Engineer: The target is bacterial dihydrofolate reductase: MPEIVAIAAVARNGVIGAGGAIPWHVPGDLPRFKRLTKGHVLIMGRKTYESIGRPLPGRSTIVITRNPAWGADGVEVVGSVDRAITRAQQIDPDGPVFIAGGGDIYRAALVRTDRLEITEVDLAPRGDATFPAIDADQWVQTGRDDDHDGFAWVSYTRRV

The starting minibinder is: MNEEFRKDFRKAFIKYLKKAGIIKGDDEEEIEEELEENGSDVMMNGFFSLVMNSPEDQREQVIREYIDLVSDDGDELLKELKEELIKVYLKHKQ

Predicted complex (target, then binder):
Amino acid sequence: MPEIVAIAAVARNGVIGAGGAIPWHVPGDLPRFKRLTKGHVLIMGRKTYESIGRPLPGRSTIVITRNPAWGADGVEVVGSVDRAITRAQQIDPDGPVFIAGGGDIYRAALVRTDRLEITEVDLAPRGDATFPAIDADQWVQTGRDDDHDGFAWVSYTRRV
Amino acid sequence: MNEEFRKDFRKAFIKYLKKAGIIKGDDEEEIEEELEENGSDVMMNGFFSLVMNSPEDQREQVIREYIDLVSDDGDELLKELKEELIKVYLKHKQ
């Protein structure tokens, strides 16, 4: 069973940095995302995929949508998170498998998610998409890199 | 200034899309239709917004990081786009 990892940039108020107009940039976050996800399966919702606009090189991209007519060159399309995870296991049984949003996808996948790789951004902007609450009863912080101005890279694993 | 940067940013991106064979239109209406149909307008506008919502001293870095995220090694067209967008940004940052 491959490890399932959610990767996201999340503001203090839960607003995520994908899709819409994001009022900040985190220096080095795109290179970090590339480094962590390259060579692996990447699962995302249709809106998140359309904001990226193309398959990221070196990943196997699975897009979740309920629209059976939607498709794009270079990606696989499935109708649910469970189907995406099943397909990801077939592509790379050793993992990890990355969930890259949006908010509905993170929520639907959360029960199946083993690790969180979060860019915690010290802002509280307005936004229409949020990351599910990271409940300390369910998640333990296992790593933190906060030697940065206004953000930190934080790892969480599910409590046993 | 922001509007002029957006126009030049868009021109550079459309030039790339044409060289890459992603769009074919010759006039503004055809180009707008193709951008909308294939989703390039969402990506282009999202990329521009990411740059402009970044702190001013990080915008050049944002352009470099984004293009590098979407590029394979050896993608010469995306290397050209990256350098053109940097040039356009530096022209307008005054």

Analyst: All structures and binding effects here are computed, not measured.

Engineer: Binder Val42 rests against target Glu50, and binder Leu78 grazes target Arg54. True or false: p.Val42Ile + p.Leu78Met would cost some binding.

Analyst: False; predicted binding is retained. Ile42 keeps the same partner and Met78 leans on target Arg54, to no clear benefit. The starting design remains the incumbent, our best so far.

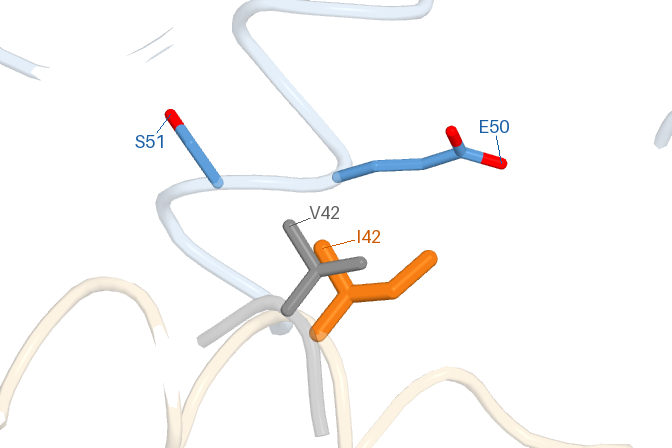
Binder p.Val42Ile near target Glu50 and Ser51, with the old side chain gray, the new orange and target residues blue. Each close-up shows one of several predicted models, with close polar atoms joined by dashes; the text counts only contacts that most of the models share.

Engineer: In helix 4, binder Leu69 touches target Lys34 and Leu56; nearby, binder Asp72 meets target Pro57. Is p.Leu69Glu + p.Asp72Arg a gain-of-binding variant?

Analyst: No, predicted binding falls sharply, with no reliable pose. Charge in leucine's greasy site may be costly, but either substitution could be responsible.

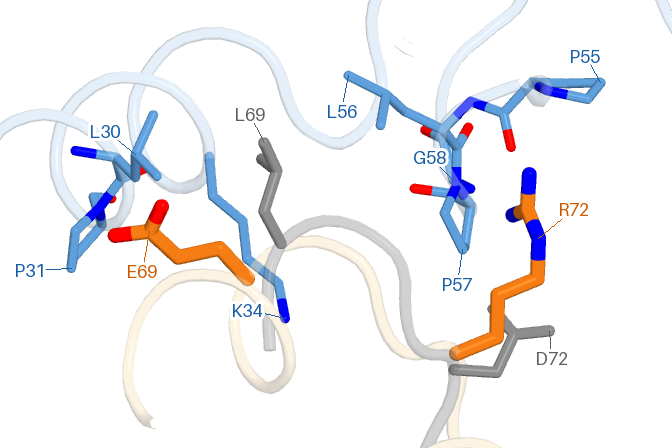
p.Leu69Glu + p.Asp72Arg laid onto the earlier pose, near target Lys34, Leu56 and Pro57.

Engineer: Binder Val62, also in helix 4, sits against target His25. Does p.Val62Ala make the association less stable?

Analyst: No, the modelled association becomes more stable, making this the incumbent. Ala62 still touches that histidine, and binder Ser71 gains a backbone hydrogen bond to target Lys34. A smaller side chain may let the helix settle better.

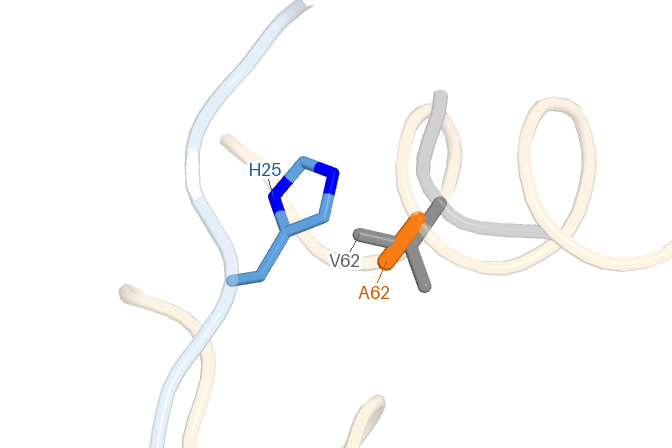
p.Val62Ala beside target His25.

Engineer: The binder's loop residue Met43 lies against target Ile52 and Gly53. With p.Met43Asn, would the binder hold on more firmly?

Analyst: Yes, more firmly by prediction, and it carries forward. Asn43 hydrogen-bonds to the backbone of target Glu50, Ser51 and Ile52, while binder Asp41 gains a salt bridge to target Arg54. A short amide seems to suit this exposed backbone.

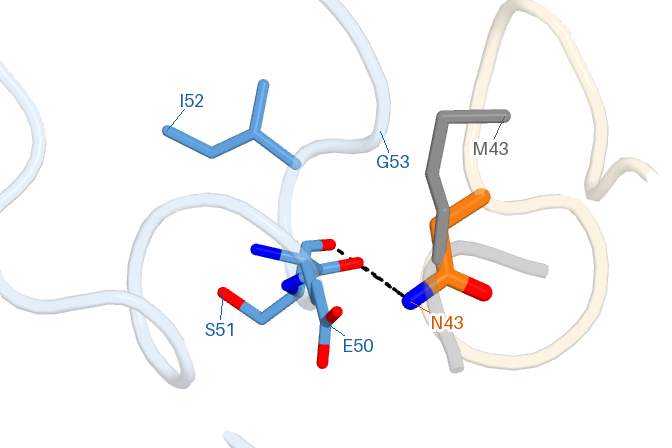
p.Met43Asn with target Glu50, Ser51, Ile52 and Gly53.

Engineer: Binder Asp68 hydrogen-bonds through its backbone to target Lys34. What happens to binding with p.Asp68Arg?

Analyst: It likely goes down, so the incumbent stays. The bond survives, but the new positive charge may repel that lysine.

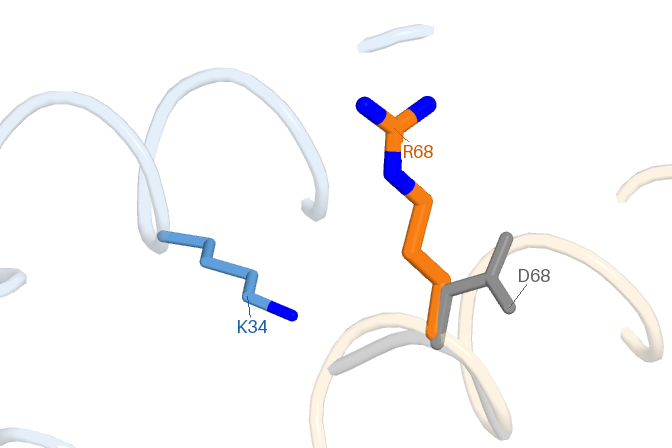
p.Asp68Arg beside target Lys34.

Engineer: Binder Asp41 pairs with target Arg54, binder Asn43 holds the target backbone, and binder Gln58 contacts target His25 and Pro27. True or false: p.Asp41Thr + p.Asn43Lys + p.Gln58Ile would cost binding.

Analyst: True, much predicted binding is lost. Thr41 has no steady partner, Lys43 shifts to target Gly53, and Ile58 keeps its neighbors without hydrogen-bonding. These polar losses plausibly add up, though their shares are unknown.

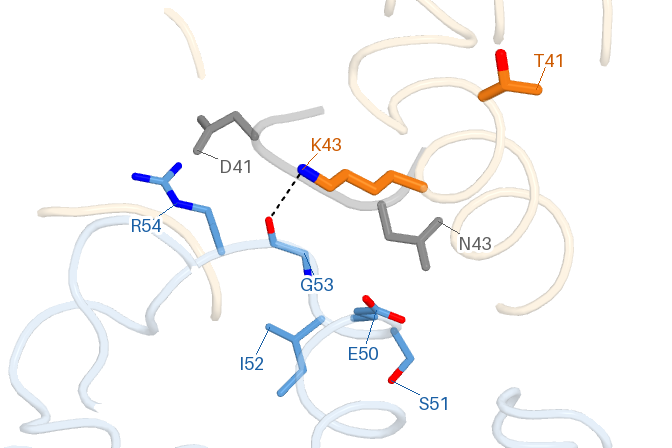
p.Asn43Lys and p.Asp41Thr along target Glu50 through Arg54.

Engineer: Binder Ser40 skims target Gly53, while binder Leu69 nestles among target Leu30, Phe33, Lys34 and Leu56. Should p.Ser40Gln + p.Leu69Gln count as gaining binding?

Analyst: No, it loses binding in the prediction. Gln40 bonds to the backbone of target Gly53, but binder Asp41 and Asn43 lose polar contacts. Gln69 leaves target Lys34 and puts an amide among hydrophobic residues. Either change could hurt.

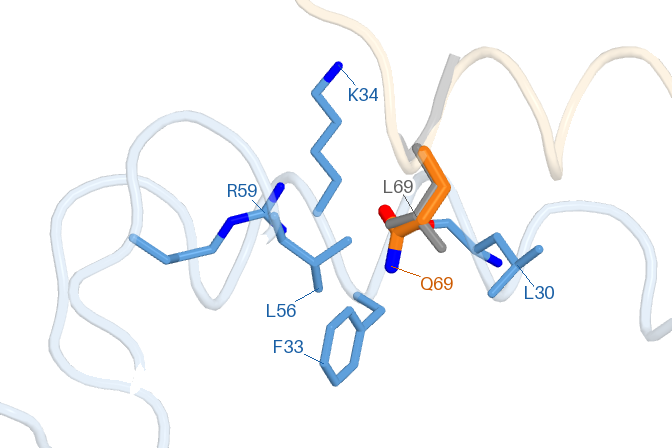
p.Leu69Gln among target Leu30, Phe33, Lys34 and Leu56.

Engineer: Binder Asn53, in helix 3, only brushes target Ile22 and Pro23. Does p.Asn53Ser destabilize the association?

Analyst: No, computed stability is about the same, and the incumbent stands. Ser53 is similarly loose beside target Pro23, Trp24 and His25, so little seems at stake.

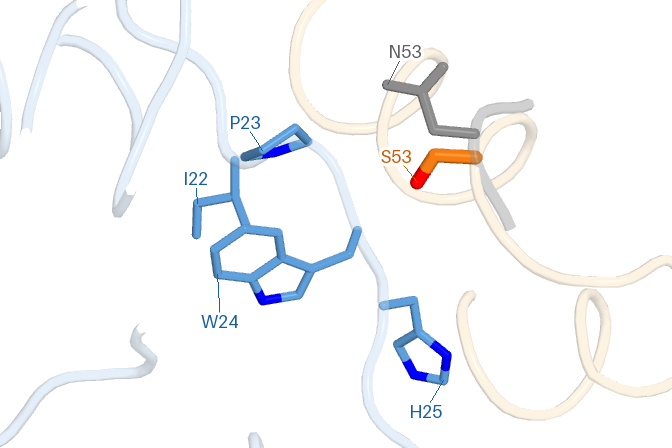
p.Asn53Ser near target Ile22 through His25.

Engineer: Binder Ala62 touches target His25. Would p.Ala62Arg give a firmer hold?

Analyst: No, the predicted hold is far weaker, with no dependable pose. Arginine probably overcrowds a spot where alanine outdoes even valine.

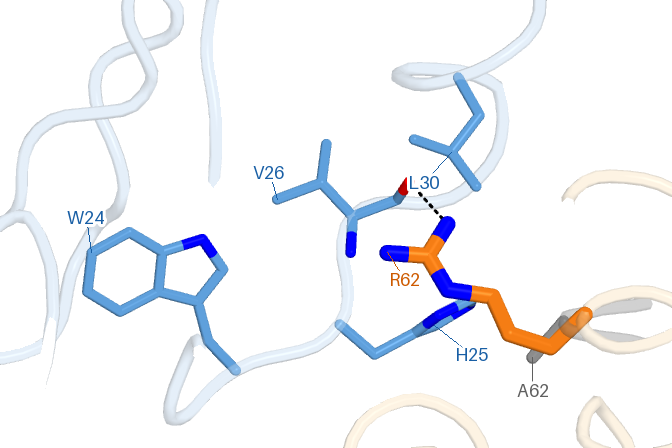
p.Ala62Arg near target Trp24, His25, Val26 and Leu30.

Engineer: Beside Ala62, binder Glu65 hydrogen-bonds to target His25 and the Gly28 backbone, and touches target Leu30 and Pro31. What does p.Ala62Met + p.Glu65Arg do to binding?

Analyst: It likely goes down steeply, and the pose becomes uncertain. Crowding at 62 and charge reversal at 65 are both plausible causes.

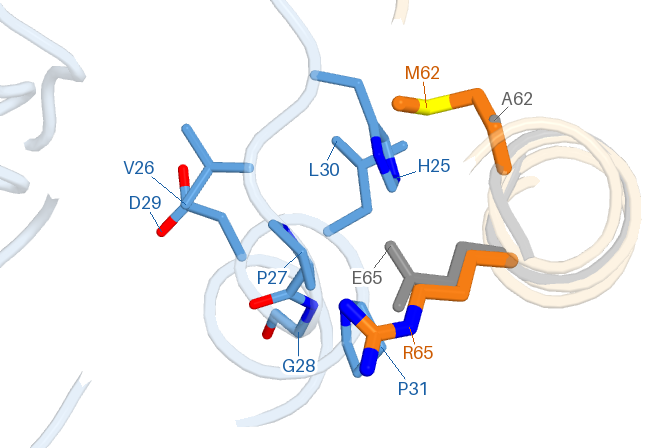
p.Glu65Arg + p.Ala62Met laid onto the earlier pose, along target His25 through Pro31.

Engineer: Take that same glutamate alone. True or false: p.Glu65Lys would cost binding.

Analyst: True, the predicted loss is large, again without a trustworthy pose. Lysine cannot accept hydrogen bonds as a carboxylate does, which suggests Glu65 is an anchor.

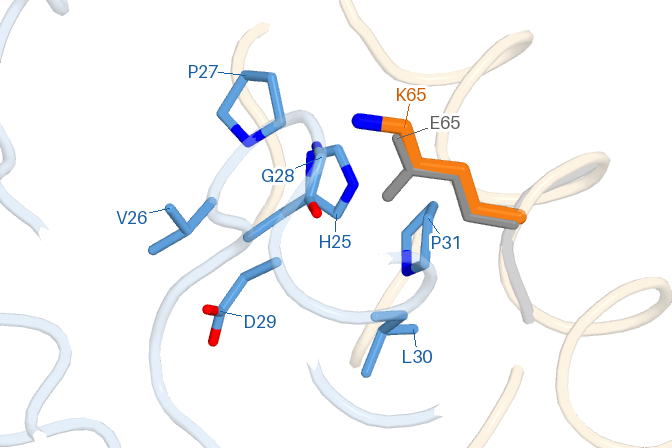
p.Glu65Lys laid onto the earlier pose, along target His25 through Pro31.

Engineer: Binder Val42 now just grazes target Ile52 and Arg54, and binder Asp72 meets target Pro57. Is p.Val42Ile + p.Asp72Glu a gain-of-binding variant?

Analyst: Yes, it gains predicted binding and becomes the incumbent. Ile42 reaches target Arg54, and Glu72 keeps the proline contact. Extra reach may help, but neither is tested alone, and Ile42 brought no gain in its earlier pairing.

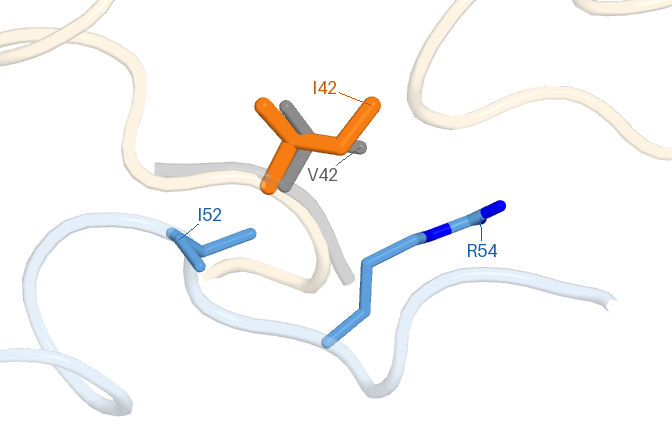
p.Val42Ile near target Ile52 and Arg54.

Engineer: The binder's loop residue Ser54 lies against target His25. Does p.Ser54Lys make the association less stable?

Analyst: Yes, far less stable in the model. Lys54 adds hydrogen bonds to the backbone of target Ile22 and Trp24, yet binder Ile42 and Asn43 lose contacts. Accommodating the long chain may shift the whole binder.

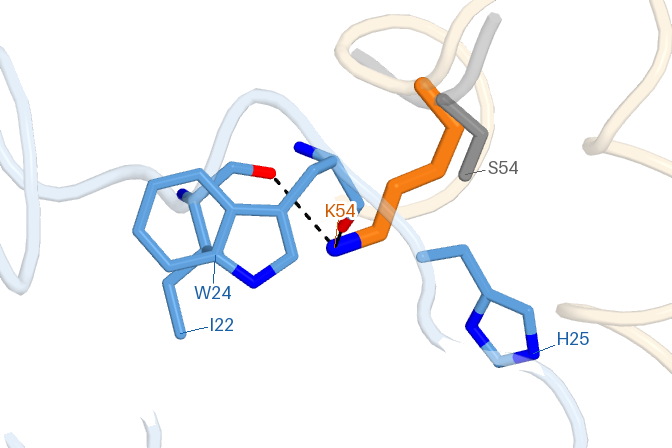
p.Ser54Lys near target Ile22, Trp24 and His25, with the old binder laid onto the new pose.

Engineer: Binder Asp41 salt-bridges target Arg54, and binder Glu72 touches target Pro57. Would p.Asp41Val + p.Glu72Gly hold more firmly?

Analyst: No, less firmly by prediction. Val41 trades the bridge for a backbone bond to target Gly53, and Gly72 hardly reaches the proline. A new bridge from binder Asp73 to target Lys38 apparently cannot compensate.

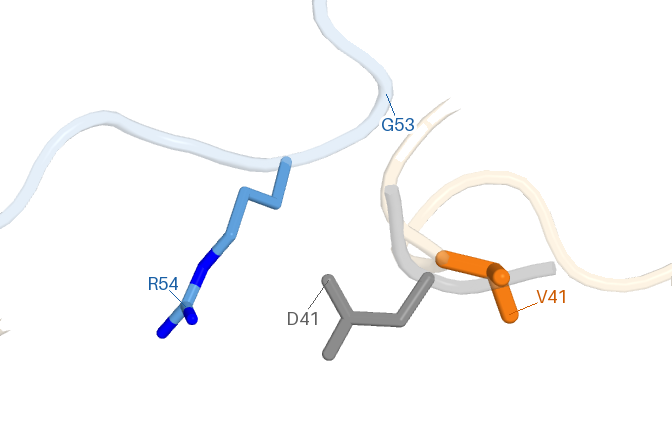
p.Asp41Val beside target Gly53 and Arg54.

Engineer: Back to binder Asp68, backbone-bonded to target Lys34. What happens to binding with p.Asp68Lys?

Analyst: It likely drops a great deal, although the bond persists. Both positive replacements fare badly, pointing to repulsion from the target's lysine.

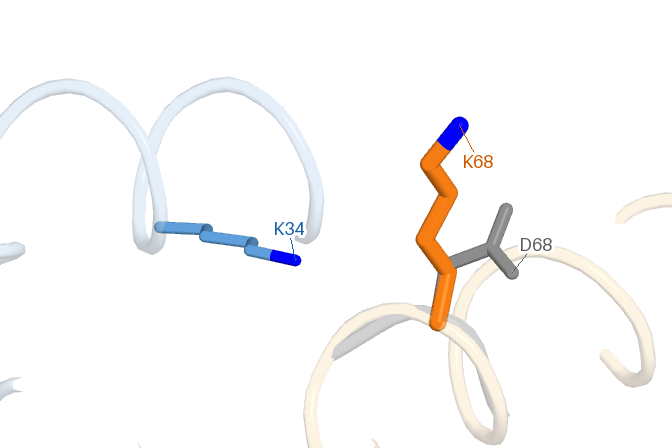
p.Asp68Lys beside target Lys34.

Engineer: Binder Tyr16, in helix 1, hydrogen-bonds to target Arg54. Binder Asn53 now engages target Ile22 and Pro23, and binder Ser54 touches target His25. True or false: p.Tyr16Trp + p.Asn53Ser + p.Ser54Ala would cost binding.

Analyst: False; predicted binding rises, giving a new incumbent. Trp16 scarcely meets the arginine, Ser53 hydrogen-bonds to the backbone of target Trp24, and Ala54 keeps its histidine contact. Small residues may fit this target loop well, but Ser53 alone was neutral earlier, so the credit is unresolved.

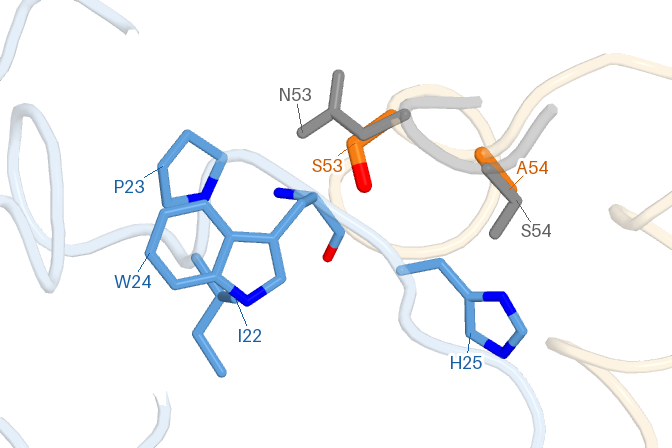
p.Asn53Ser and p.Ser54Ala along target Ile22 through His25.

Engineer: Binder Asn43 grips target Glu50 through Ile52, and binder Val70 bonds through its backbone to target Arg54. Does p.Asn43Ala + p.Val70Ile count as a binding gain?

Analyst: No, it loses modelled binding. Ile70 rests on the arginine, but binder Asp41 and Ile42 let go of it, and Ala43 makes only faint contact. The missing amide may loosen the loop.

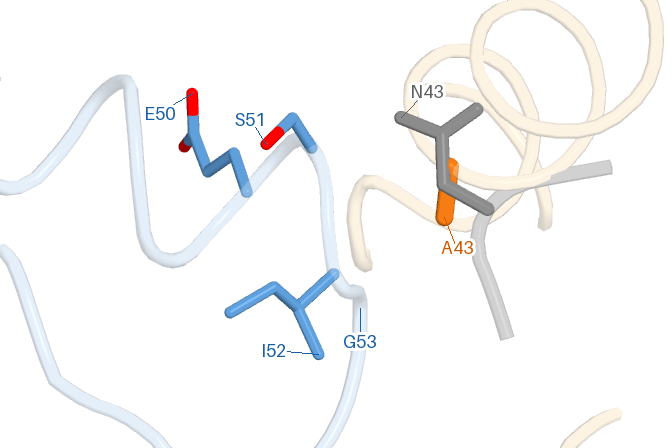
p.Asn43Ala near target Glu50 through Gly53.

Engineer: And does p.Asn43Ala alone, at that same backbone site, destabilize the association?

Analyst: Yes, it is predicted to be less stable. The same loop contacts vanish with Val70 unchanged, suggesting that Asn43 also positions its neighbors against target Arg54.

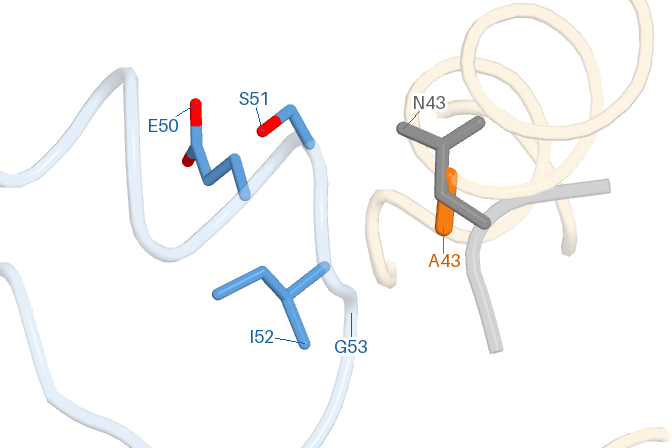
p.Asn43Ala alone, with target Glu50, Ser51, Ile52 and Gly53.

Engineer: Which design is best overall?

Analyst: The incumbent carrying p.Tyr16Trp + p.Val42Ile + p.Met43Asn + p.Asn53Ser + p.Ser54Ala + p.Val62Ala + p.Asp72Glu. Its predicted binding is far better than the start's, with a confidently modelled interface: MNEEFRKDFRKAFIKWLKKAGIIKGDDEEEIEEELEENGSDINMNGFFSLVMSAPEDQREQAIREYIDLVSEDGDELLKELKEELIKVYLKHKQ

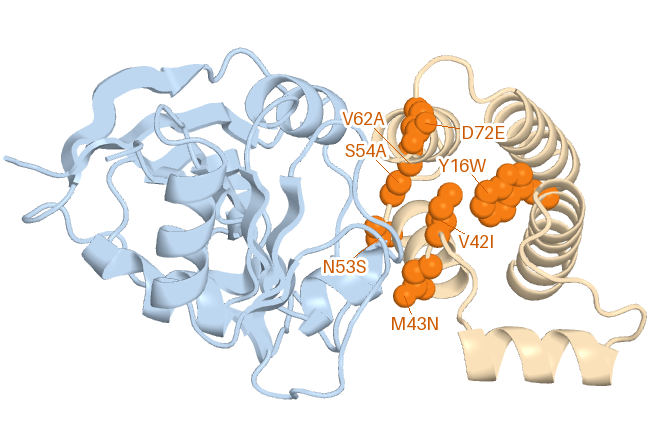
The final complex, target pale blue and binder pale orange, with changed side chains as orange spheres.

Engineer: What does this target want from a binder?

Analyst: In helix 4, the predictions favor a small residue at 62 against target His25, glutamate at 65 bonding to target His25 and Gly28, and aspartate at 68 near target Lys34. In the binder's loop, they favor asparagine at 43 for the backbone of target Glu50 through Ile52.

Combined substitutions give weaker support to hydrophobic Leu69 against target Leu30 and Leu56, Asp41 and Ile42 on target Arg54, Glu72 on target Pro57, and small residues at 53 and 54 by target Trp24 and His25. The predictions argue against positive charge at binder positions 65 and 68, long side chains at 54 and 62, and removing the amide at 43.